# Antibody recognition of orotate phosphoribosyltransferase

The target is orotate phosphoribosyltransferase from a Flavobacteriaceae bacterium, possibly one domain of it: MRLESSIATLTKPVEEVFEKLTQASTYKLLMPKEASFHVKDDKHFSFKLAGMPVIPLKLELQKPNTQIVMTADGGSVPFELHANLEAIDGETKIQLVFEGNINPMMQMMVKKPLIQFLEVLITNSGKL

The starting binder is an antibody Fv: VH: QVQLQQSGADLVRPGASVKLSCTASGFSITKFAIHWVKQRPEQGLEWIGRIDAKKGDAKYAPKFQDKATLTADTSSNTAYLQLSSLTSEDTAVYYCGRGRHFDSWGQGTTLTVSS VL: DIVMTQSQKLMSTSVGDRVSITCKASQIVGIELAWYQQKPGQSPKPLIYLAARRHTGVPDRFTGSGSGTDFTLTINNVQSDDLADYFCLQSLKRPFTFGAGTKLELK

This is the structural model for those sequences.
């Protein structure tokens, strides 16, 4: 299962946006207002949406100025969250991508809420 | 604290040229592109183009490609809109704005083209 | 060019009401959609960018929603100070294009 957010254009250079996104604490800015958020260390954080289990994430891979890969740090379903960056005219295009192995029955139930979650994250990227 | 201060109102004759200015304070025009917009009461808002002062690069809406010239002077932190071969259709309020989201607007410059 | 259509040119409302102003793009613009307020004789004031994100100092009663082609600016608990023109901007593809505006008035 692969889901993509909308693309947002941020009014900051890609180097600045990338540097912020390499810090686990930065992802608090992206979360929905209702979410709990906890940083374990520089590369580990977790969040919790109401009625859902805690979701731990690890900052696994950082391609300078182009990509940050976050992986599920446990839990029942392996998945990745990618922050893809591109420089354009001194600004930054950013898109979030979810990739995970989700059985067909569960895909029907989670696709719409998960797309909505990605849209909240990408809209909040304007805080960067 | 972020401000865009535009040049004052101007009254010009058809066929002339005019150069409007937009001076930024609170930020550098090398960090944010300056965009220009034309507003007429019955035609609404039209995007003219933008100047990237860092690259020295301008982009224009096709409608304004032969009408407008966008320039910038980084030493004075000022962007310019030059309009050539003026006609009554160029009578409008002209705004400058910061970045693609226009998170700050100048106060506007009223241009009147009259014979 | 991407055409931005605000189907309602004029809306009448009362203080305390909830008002929804719509903007439709002729092509997908994702979330590169902004909203502005303009009062007579003044420059536009930024309200919303990235479809749903409020600019600093904008009251919570202004909310933006939508993505793709269909967008809404909602004003909850309308105040007399909200009398203005409201218009959208797409900034995904050049030339950037504005909606024609929706005038909000009190009845």
């Amino acid at each position: 299962m692969r889901l993509e957010s909308s693309i947002a254009t941020l009014t900051k250079p890609v180097e600045e946006v990338f540097e912020k996104l390499t810090q686990a604490s930065t992802y608090k800015l992206l979360m929905p207002k209702e979410a709990s958020f906890h940083v374990k260390d520089d590369k580990h954080f977790s969040f919790k949406l109401a009625g859902m289990p805690v979701i731990p994430l690890k900052l696994e891979l950082q391609k300078p100025n182009t990509q940050i890969v976050m992986t599920a740090d446990g839990g029942s379903v392996p998945f990745e969250l990618h922050a893809n960056l591109e420089a354009i005219d001194g600004e930054t295009k950013i898109q979030l991508v979810f990739e995970g192995n989700i059985n067909p029955m569960m895909q029907m139930m989670v696709k719409k809420p998960l797309i909505q979650f990605l849209e909240v994250l990408i809209t909040n990227s304007g805080k960067l | 604290q972020v401000q865009l201060q535009q040049s004052g109102a101007d009254l010009v004759r058809p066929g002339a040229s005019v150069k409007l200015s937009c001076t930024a304070s609170g930020f550098s025009i090398t960090k944010f592109a300056i965009h220009w917009v034309k507003q007429r009461p019955e035609q609404g808002l039209e995007w003219i183009g933008r100047i990237d002062a860092k690259k020295g690069d301008a982009k224009y809406a096709p409608k304004f490609q032969d009408k407008a010239t966008l320039t910038a002077d980084t030493s004075s932190n000022t962007a310019y809109l030059q309009l050539s071969s003026l006609t009554s259709e160029d009578t409008a309020v002209y705004y400058c704005g910061r970045g693609r989201h226009f998170d700050s607007w100048g106060q506007g410059t009223t241009l009147t083209v009259s014979s | 060019d991407i055409v931005m259509t605000q189907s309602q040119k004029l809306m009448s409302t009362s203080v305390g009401d909830r008002v929804s102003i719509t903007c439709k793009a002729s092509q997908i613009v994702g979330i590169e959609l902004a909203w502005y307020q303009q009062k007579p004789g003044q420059s536009p004031k930024p309200l919303i960018y990235l479809a749903a994100r409020r600019h600093t100092g904008v009251p919570d009663r202004f909310t933006g929603s939508g993505s793709g082609t269909d967008f809404t600016l909602t004003i909850n608990n309308v105040q007399s100070d909200d009398l203005a023109d409201y218009f959208c901007l797409q900034s995904l593809k050049r030339p950037f294009t504005f909606g024609a505006g929706t005038k909000l008035e009190l009845k």

The prefixes H: and L: mark the binder's heavy and light chains, and target residues have no prefix. Numbering is sequential along each chain.

The site comprises a strand and its flanking loops (S6 to T11), an acidic patch (D89 and E91), and a helix (E119 to K127). At the start, L:E32 hydrogen-bonds to T9, while L:I31 and L:L50 supply nonpolar contacts nearby. H:R50 and L:R94 form salt bridges with D89, as H:R100 does with E91.

All structures and outcomes here are computed predictions, with no binding measured. Each design is made from the working design, the best so far, and compared with it.

## 1. L:A52T

With L:A52T in place, the binder is predicted to roughly match the working design, which is retained. Alanine and threonine at this CDR-L2 position both only graze T123. A hydrogen bond appears between L:R53 and N124, but brings no clear benefit.

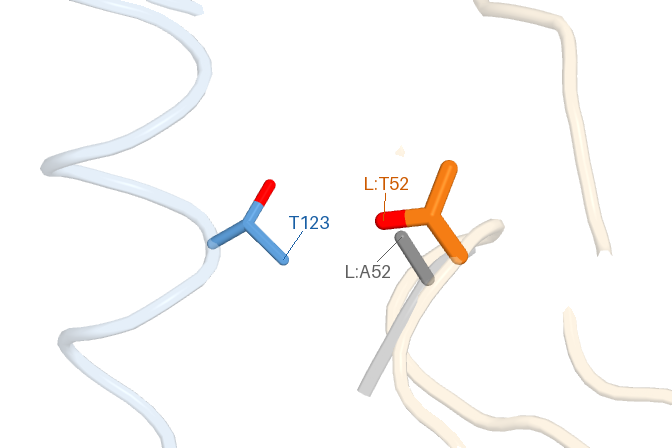
L:A52T beside T123, with the old side chain in gray, the new one in orange and target residues in blue. In every panel, a dashed line is a polar contact in that particular model; the description keeps to bonds found in a majority of the models.

## 2. L:R53N

The L:R53N variant is expected to bind far more strongly than the working design, and takes its place. The CDR-L2 arginine lies against K127, bringing two positive charges together. Asparagine instead hydrogen-bonds to the T123 backbone and rests against G126. Elsewhere, L:Y49 gains contact with G126, and H:H101 with T11. Relief of repulsion and a better fit to the helix probably both contribute.

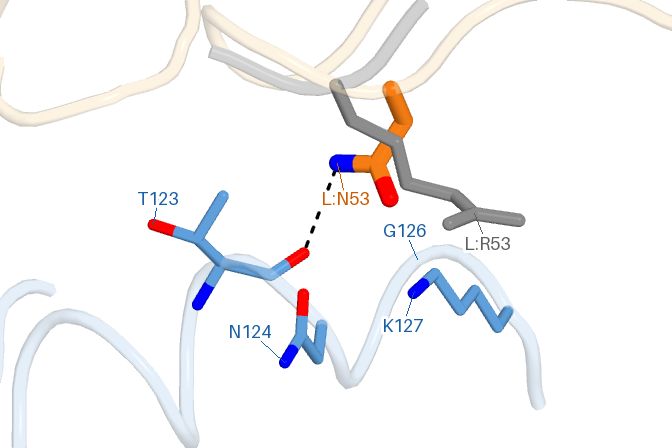
L:R53N with T123, N124, G126 and K127.

## 3. L:E32M

With L:E32M, predicted affinity falls sharply, so glutamate stays. In CDR-L1, it hydrogen-bonds to both the backbone and the side chain of T9. Methionine has similar reach but no carboxylate to accept these bonds, a likely reason for the loss. The variant cannot be placed reliably on the target, so its contacts are unknown.

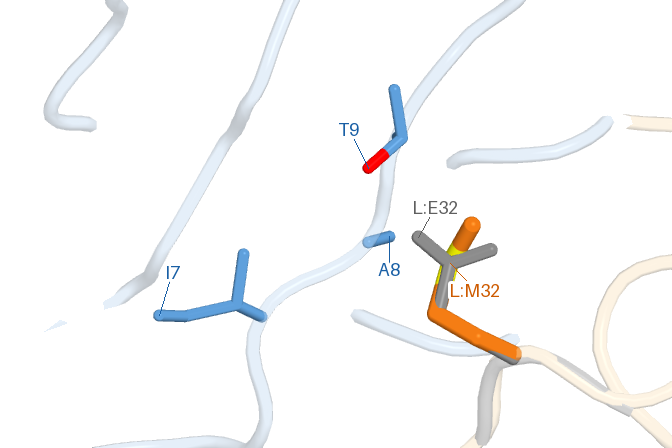
L:E32M laid onto the earlier design's pose, with I7, A8 and T9.

## 4. L:L50A

The model predicts that L:L50A greatly weakens the interface, and the substitution is dropped. This CDR-L2 leucine sits against A8, whose small side chain probably needs a larger nonpolar partner to reach it. Alanine may leave a gap, although the variant yields no dependable binding geometry to confirm this.

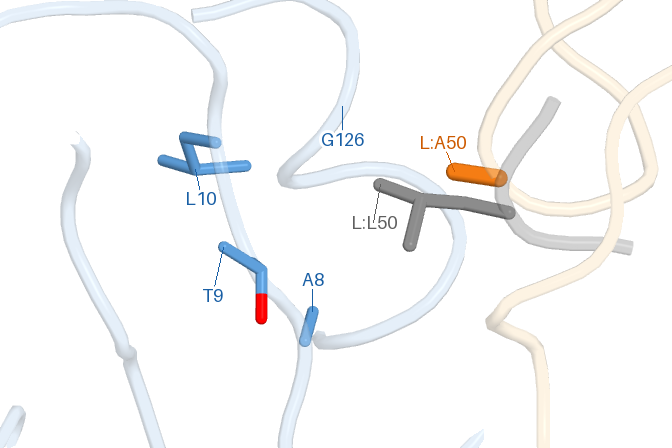
L:L50A with A8, T9, L10 and G126.

## 5. L:A52N

Carrying L:A52N, the binder is expected to interact more weakly than the working design, so alanine remains. Asparagine, like alanine, only skims T123, while L:I31 gains contact with that residue. These contacts do not explain the decline.

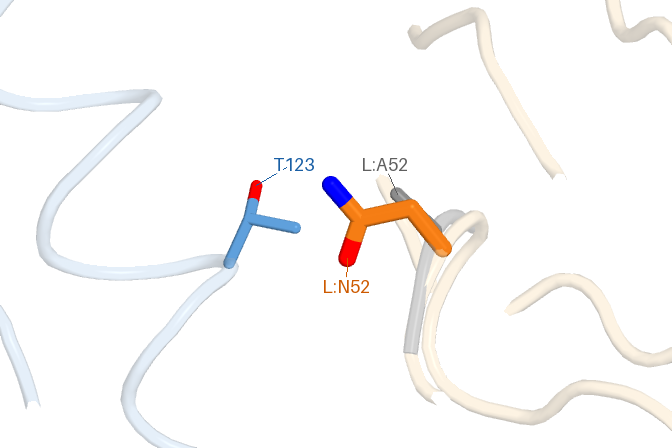
L:A52N beside T123.

## 6. H:F32R/H:R100G

When the binder takes on H:F32R/H:R100G, the predicted result is improved binding, and both substitutions enter the working design. In CDR-H1, arginine preserves the phenylalanine's contact with T11 and adds packing and a salt bridge with E91. In CDR-H3, glycine gives up the old arginine's packing against T9 and E91, along with its salt bridge and backbone hydrogen bond to E91.

The charge partner of E91 thus moves from one loop to another. The new approach may suit it better, but neither substitution can take the credit alone.

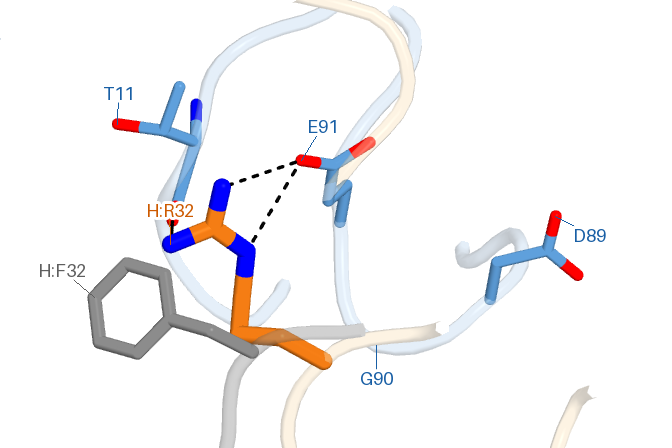
H:F32R with T11, D89, G90 and E91.

## 7. H:G100N/L:G30L

With H:G100N/L:G30L in place, the binder is predicted to fall far short of the working design, and both glycines stay. Where glycine only brushes E91, H:N100 makes a backbone hydrogen bond to it and contacts T9. In CDR-L1, L:L30 remains peripheral, near S6 and I7, while its neighbor L:I31 loses contact with S6. Either loop may need the conformational freedom of glycine, but the two effects cannot be separated.

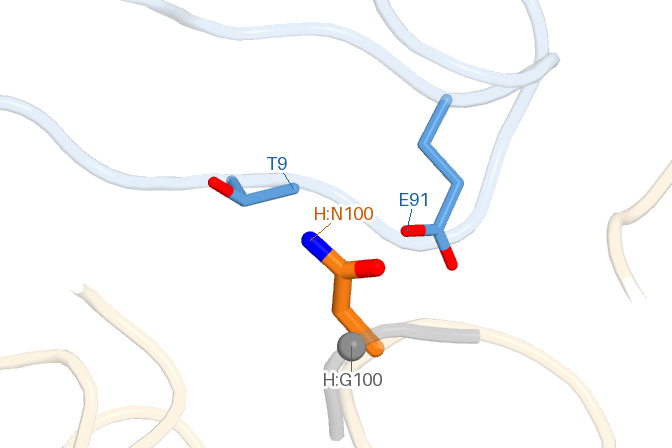
H:G100N with T9 and E91.

## 8. L:I31N

The L:I31N variant is expected to bind far more weakly, and is set aside. This CDR-L1 isoleucine spans two parts of the site, touching S6 and A8 on one side and I122 and T123 on the other. Polar asparagine is probably a poor replacement for that hydrocarbon surface, though the model finds no trustworthy arrangement for the complex.

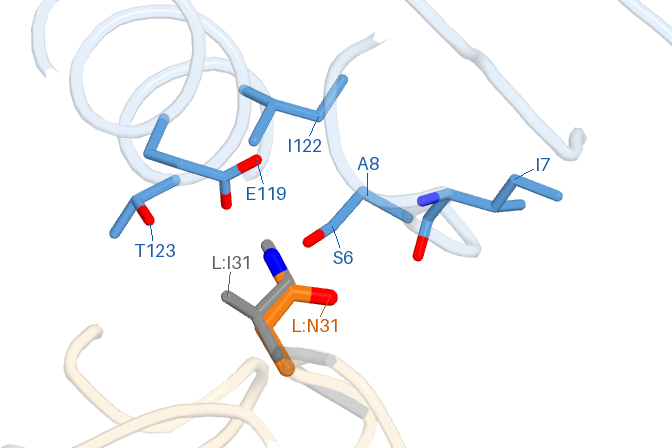
L:I31N with S6, I7, A8, E119, I122 and T123.

## 9. H:D52N

With H:D52N, computed affinity rises, and the variant becomes the working design. The CDR-H2 aspartate holds a negative charge close to D89. Asparagine is nearly the same size, but is neutral and can donate a hydrogen bond. It forms one with D89, apparently turning a repulsion into an attraction.

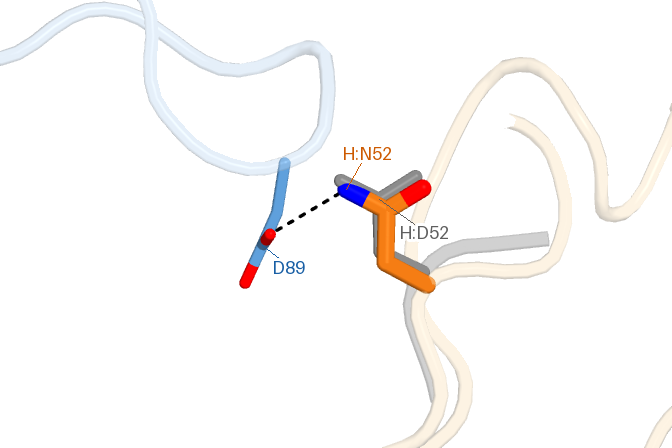
H:D52N beside D89.

## 10. H:G99K/L:Y49I

The model predicts that H:G99K/L:Y49I weakens the interface severely, and neither substitution is kept. In CDR-H3, lysine replaces a marginal contact with E91 by packing against T11 and E91 and hydrogen-bonding to the T11 backbone. H:G100 also gains a backbone hydrogen bond to E91. However, H:R32 loses its contacts with both residues, including the salt bridge.

In the framework, L:Y49 lies against G126 and hydrogen-bonds to its backbone, whereas isoleucine merely grazes T11. Displacement of the arginine, loss of the tyrosine, or both may outweigh the new contacts.

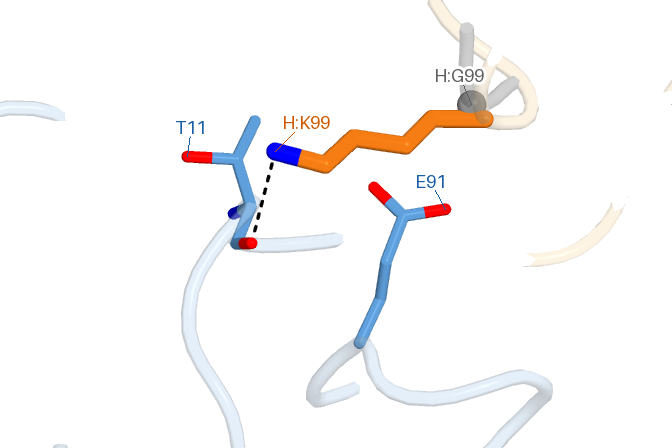
H:G99K with T11 and E91.

## 11. L:N53F

Carrying L:N53F, the binder forms a weaker predicted interaction, so asparagine is retained. The ring lies across T123, G126 and K127 but cannot reproduce the hydrogen bond to the T123 backbone. L:Y49 also loses its bond to G126, and L:I31 trades S6 and T123 for A8. Broader packing on this helix seems a poor exchange for hydrogen bonds to its backbone.

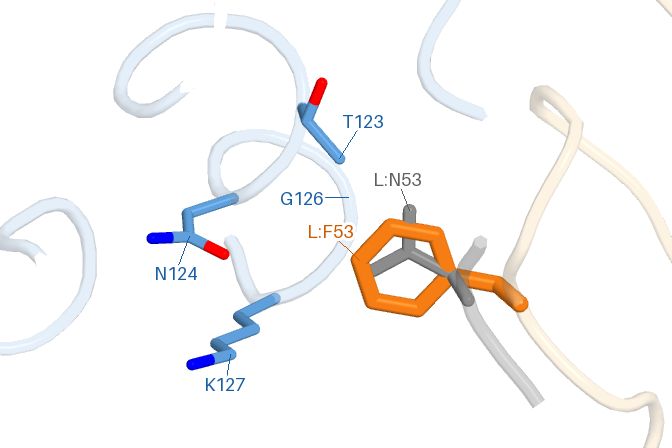
L:N53F with T123, N124, G126 and K127.

## 12. L:E32P/L:N53E

Were the binder to take on L:E32P/L:N53E, the expected result would be a large loss of binding, so the pair is discarded. Proline cannot make the glutamate's hydrogen bonds to T9, and it constrains the loop. L:E53 lacks the amide donor that probably serves the T123 backbone. No reliable complex emerges, and the share of each substitution is unknown, although design 3 suggests that losing L:E32 could suffice.

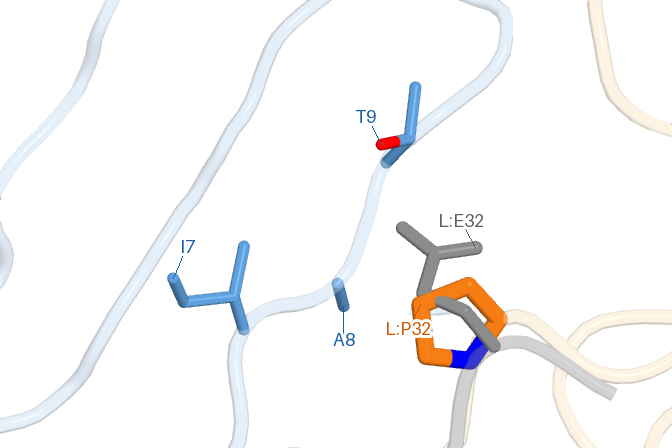
L:E32P laid onto the earlier design's pose, with I7, A8 and T9.

## 13. L:I31L

With L:I31L in place, the binder is predicted to underperform the working design by a wide margin, and isoleucine stays. Both isomers contact S6, I122 and T123, and H:R32 even gains a hydrogen bond to the T11 backbone. The contacts leave the loss unexplained. The branching of isoleucine close to the backbone, absent in both leucine and asparagine, may matter.

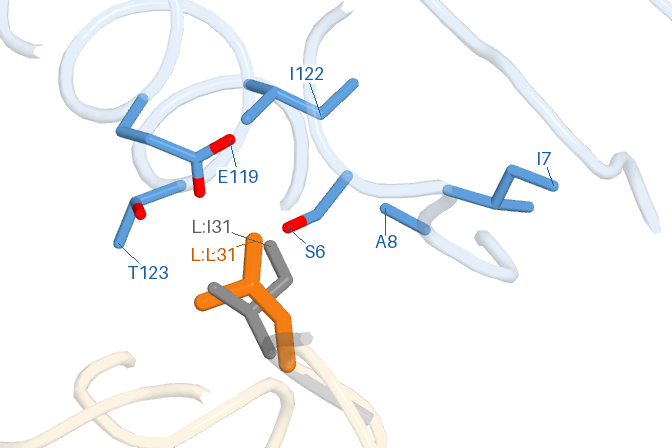
L:I31L with S6, I7, A8, E119, I122 and T123.

## 14. H:R32S

The H:R32S variant is predicted to show weaker binding, and is not carried forward. Serine makes only a glancing contact with D89, giving up the packing against T11 and E91 and the salt bridge. This supports a role for the arginine's reach and charge once H:R100 is gone.

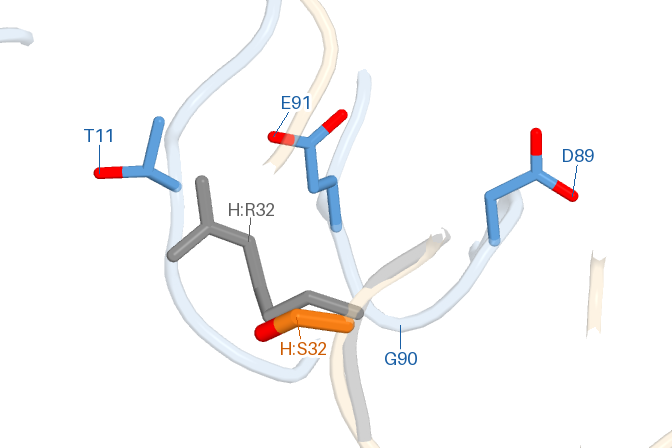
H:R32S with T11, D89, G90 and E91.

## 15. H:N52D/L:N53F

With H:N52D/L:N53F, predicted affinity falls steeply, and the working design stands. Aspartate replaces the hydrogen bond to D89 with a like charge. Phenylalanine again covers T123, G126 and K127 at the cost of the backbone bond, while L:Y49 loses its hold on G126 and L:I31 its contact with T123. Designs 9 and 11 suggest that both substitutions contribute to the loss.

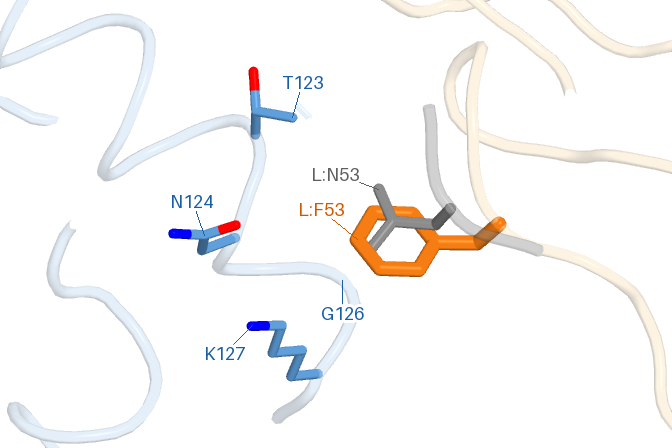
L:N53F with T123, N124, G126 and K127.

## What the target asks of a binder

The best overall is design 9, which carries H:F32R/H:D52N/H:R100G/L:R53N. Its interface is modelled with confidence, and it is predicted to bind far better than the start.

Its sequence is: VH: QVQLQQSGADLVRPGASVKLSCTASGFSITKRAIHWVKQRPEQGLEWIGRINAKKGDAKYAPKFQDKATLTADTSSNTAYLQLSSLTSEDTAVYYCGRGGHFDSWGQGTTLTVSS VL: DIVMTQSQKLMSTSVGDRVSITCKASQIVGIELAWYQQKPGQSPKPLIYLAANRHTGVPDRFTGSGSGTDFTLTINNVQSDDLADYFCLQSLKRPFTFGAGTKLELK

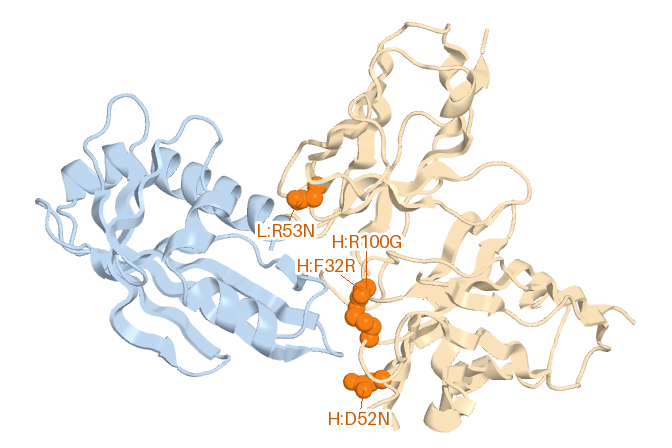
The final complex, with the target in pale blue, the binder in pale orange and side chains that differ from the start as orange spheres.

Along the strand, the predictions favor a carboxylate at L:E32 to bond with T9, a sizeable nonpolar side chain at L:L50 against A8, and isoleucine at L:I31 to bridge S6 and the helix. At the acidic patch, they favor positive charges and neutral donors: H:R32 for E91, and H:R50 and H:N52 for D89. On the helix, they favor neutral polar side chains that reach the backbone, with L:N53 bonding to T123 and L:Y49 to G126.

They disfavor like charges beside D89 or K127, packing gained at the expense of the helix hydrogen bonds, and even a conservative replacement of L:I31. The glycines L:G30, H:G99 and H:G100 seem best left small, though that evidence comes only from paired substitutions.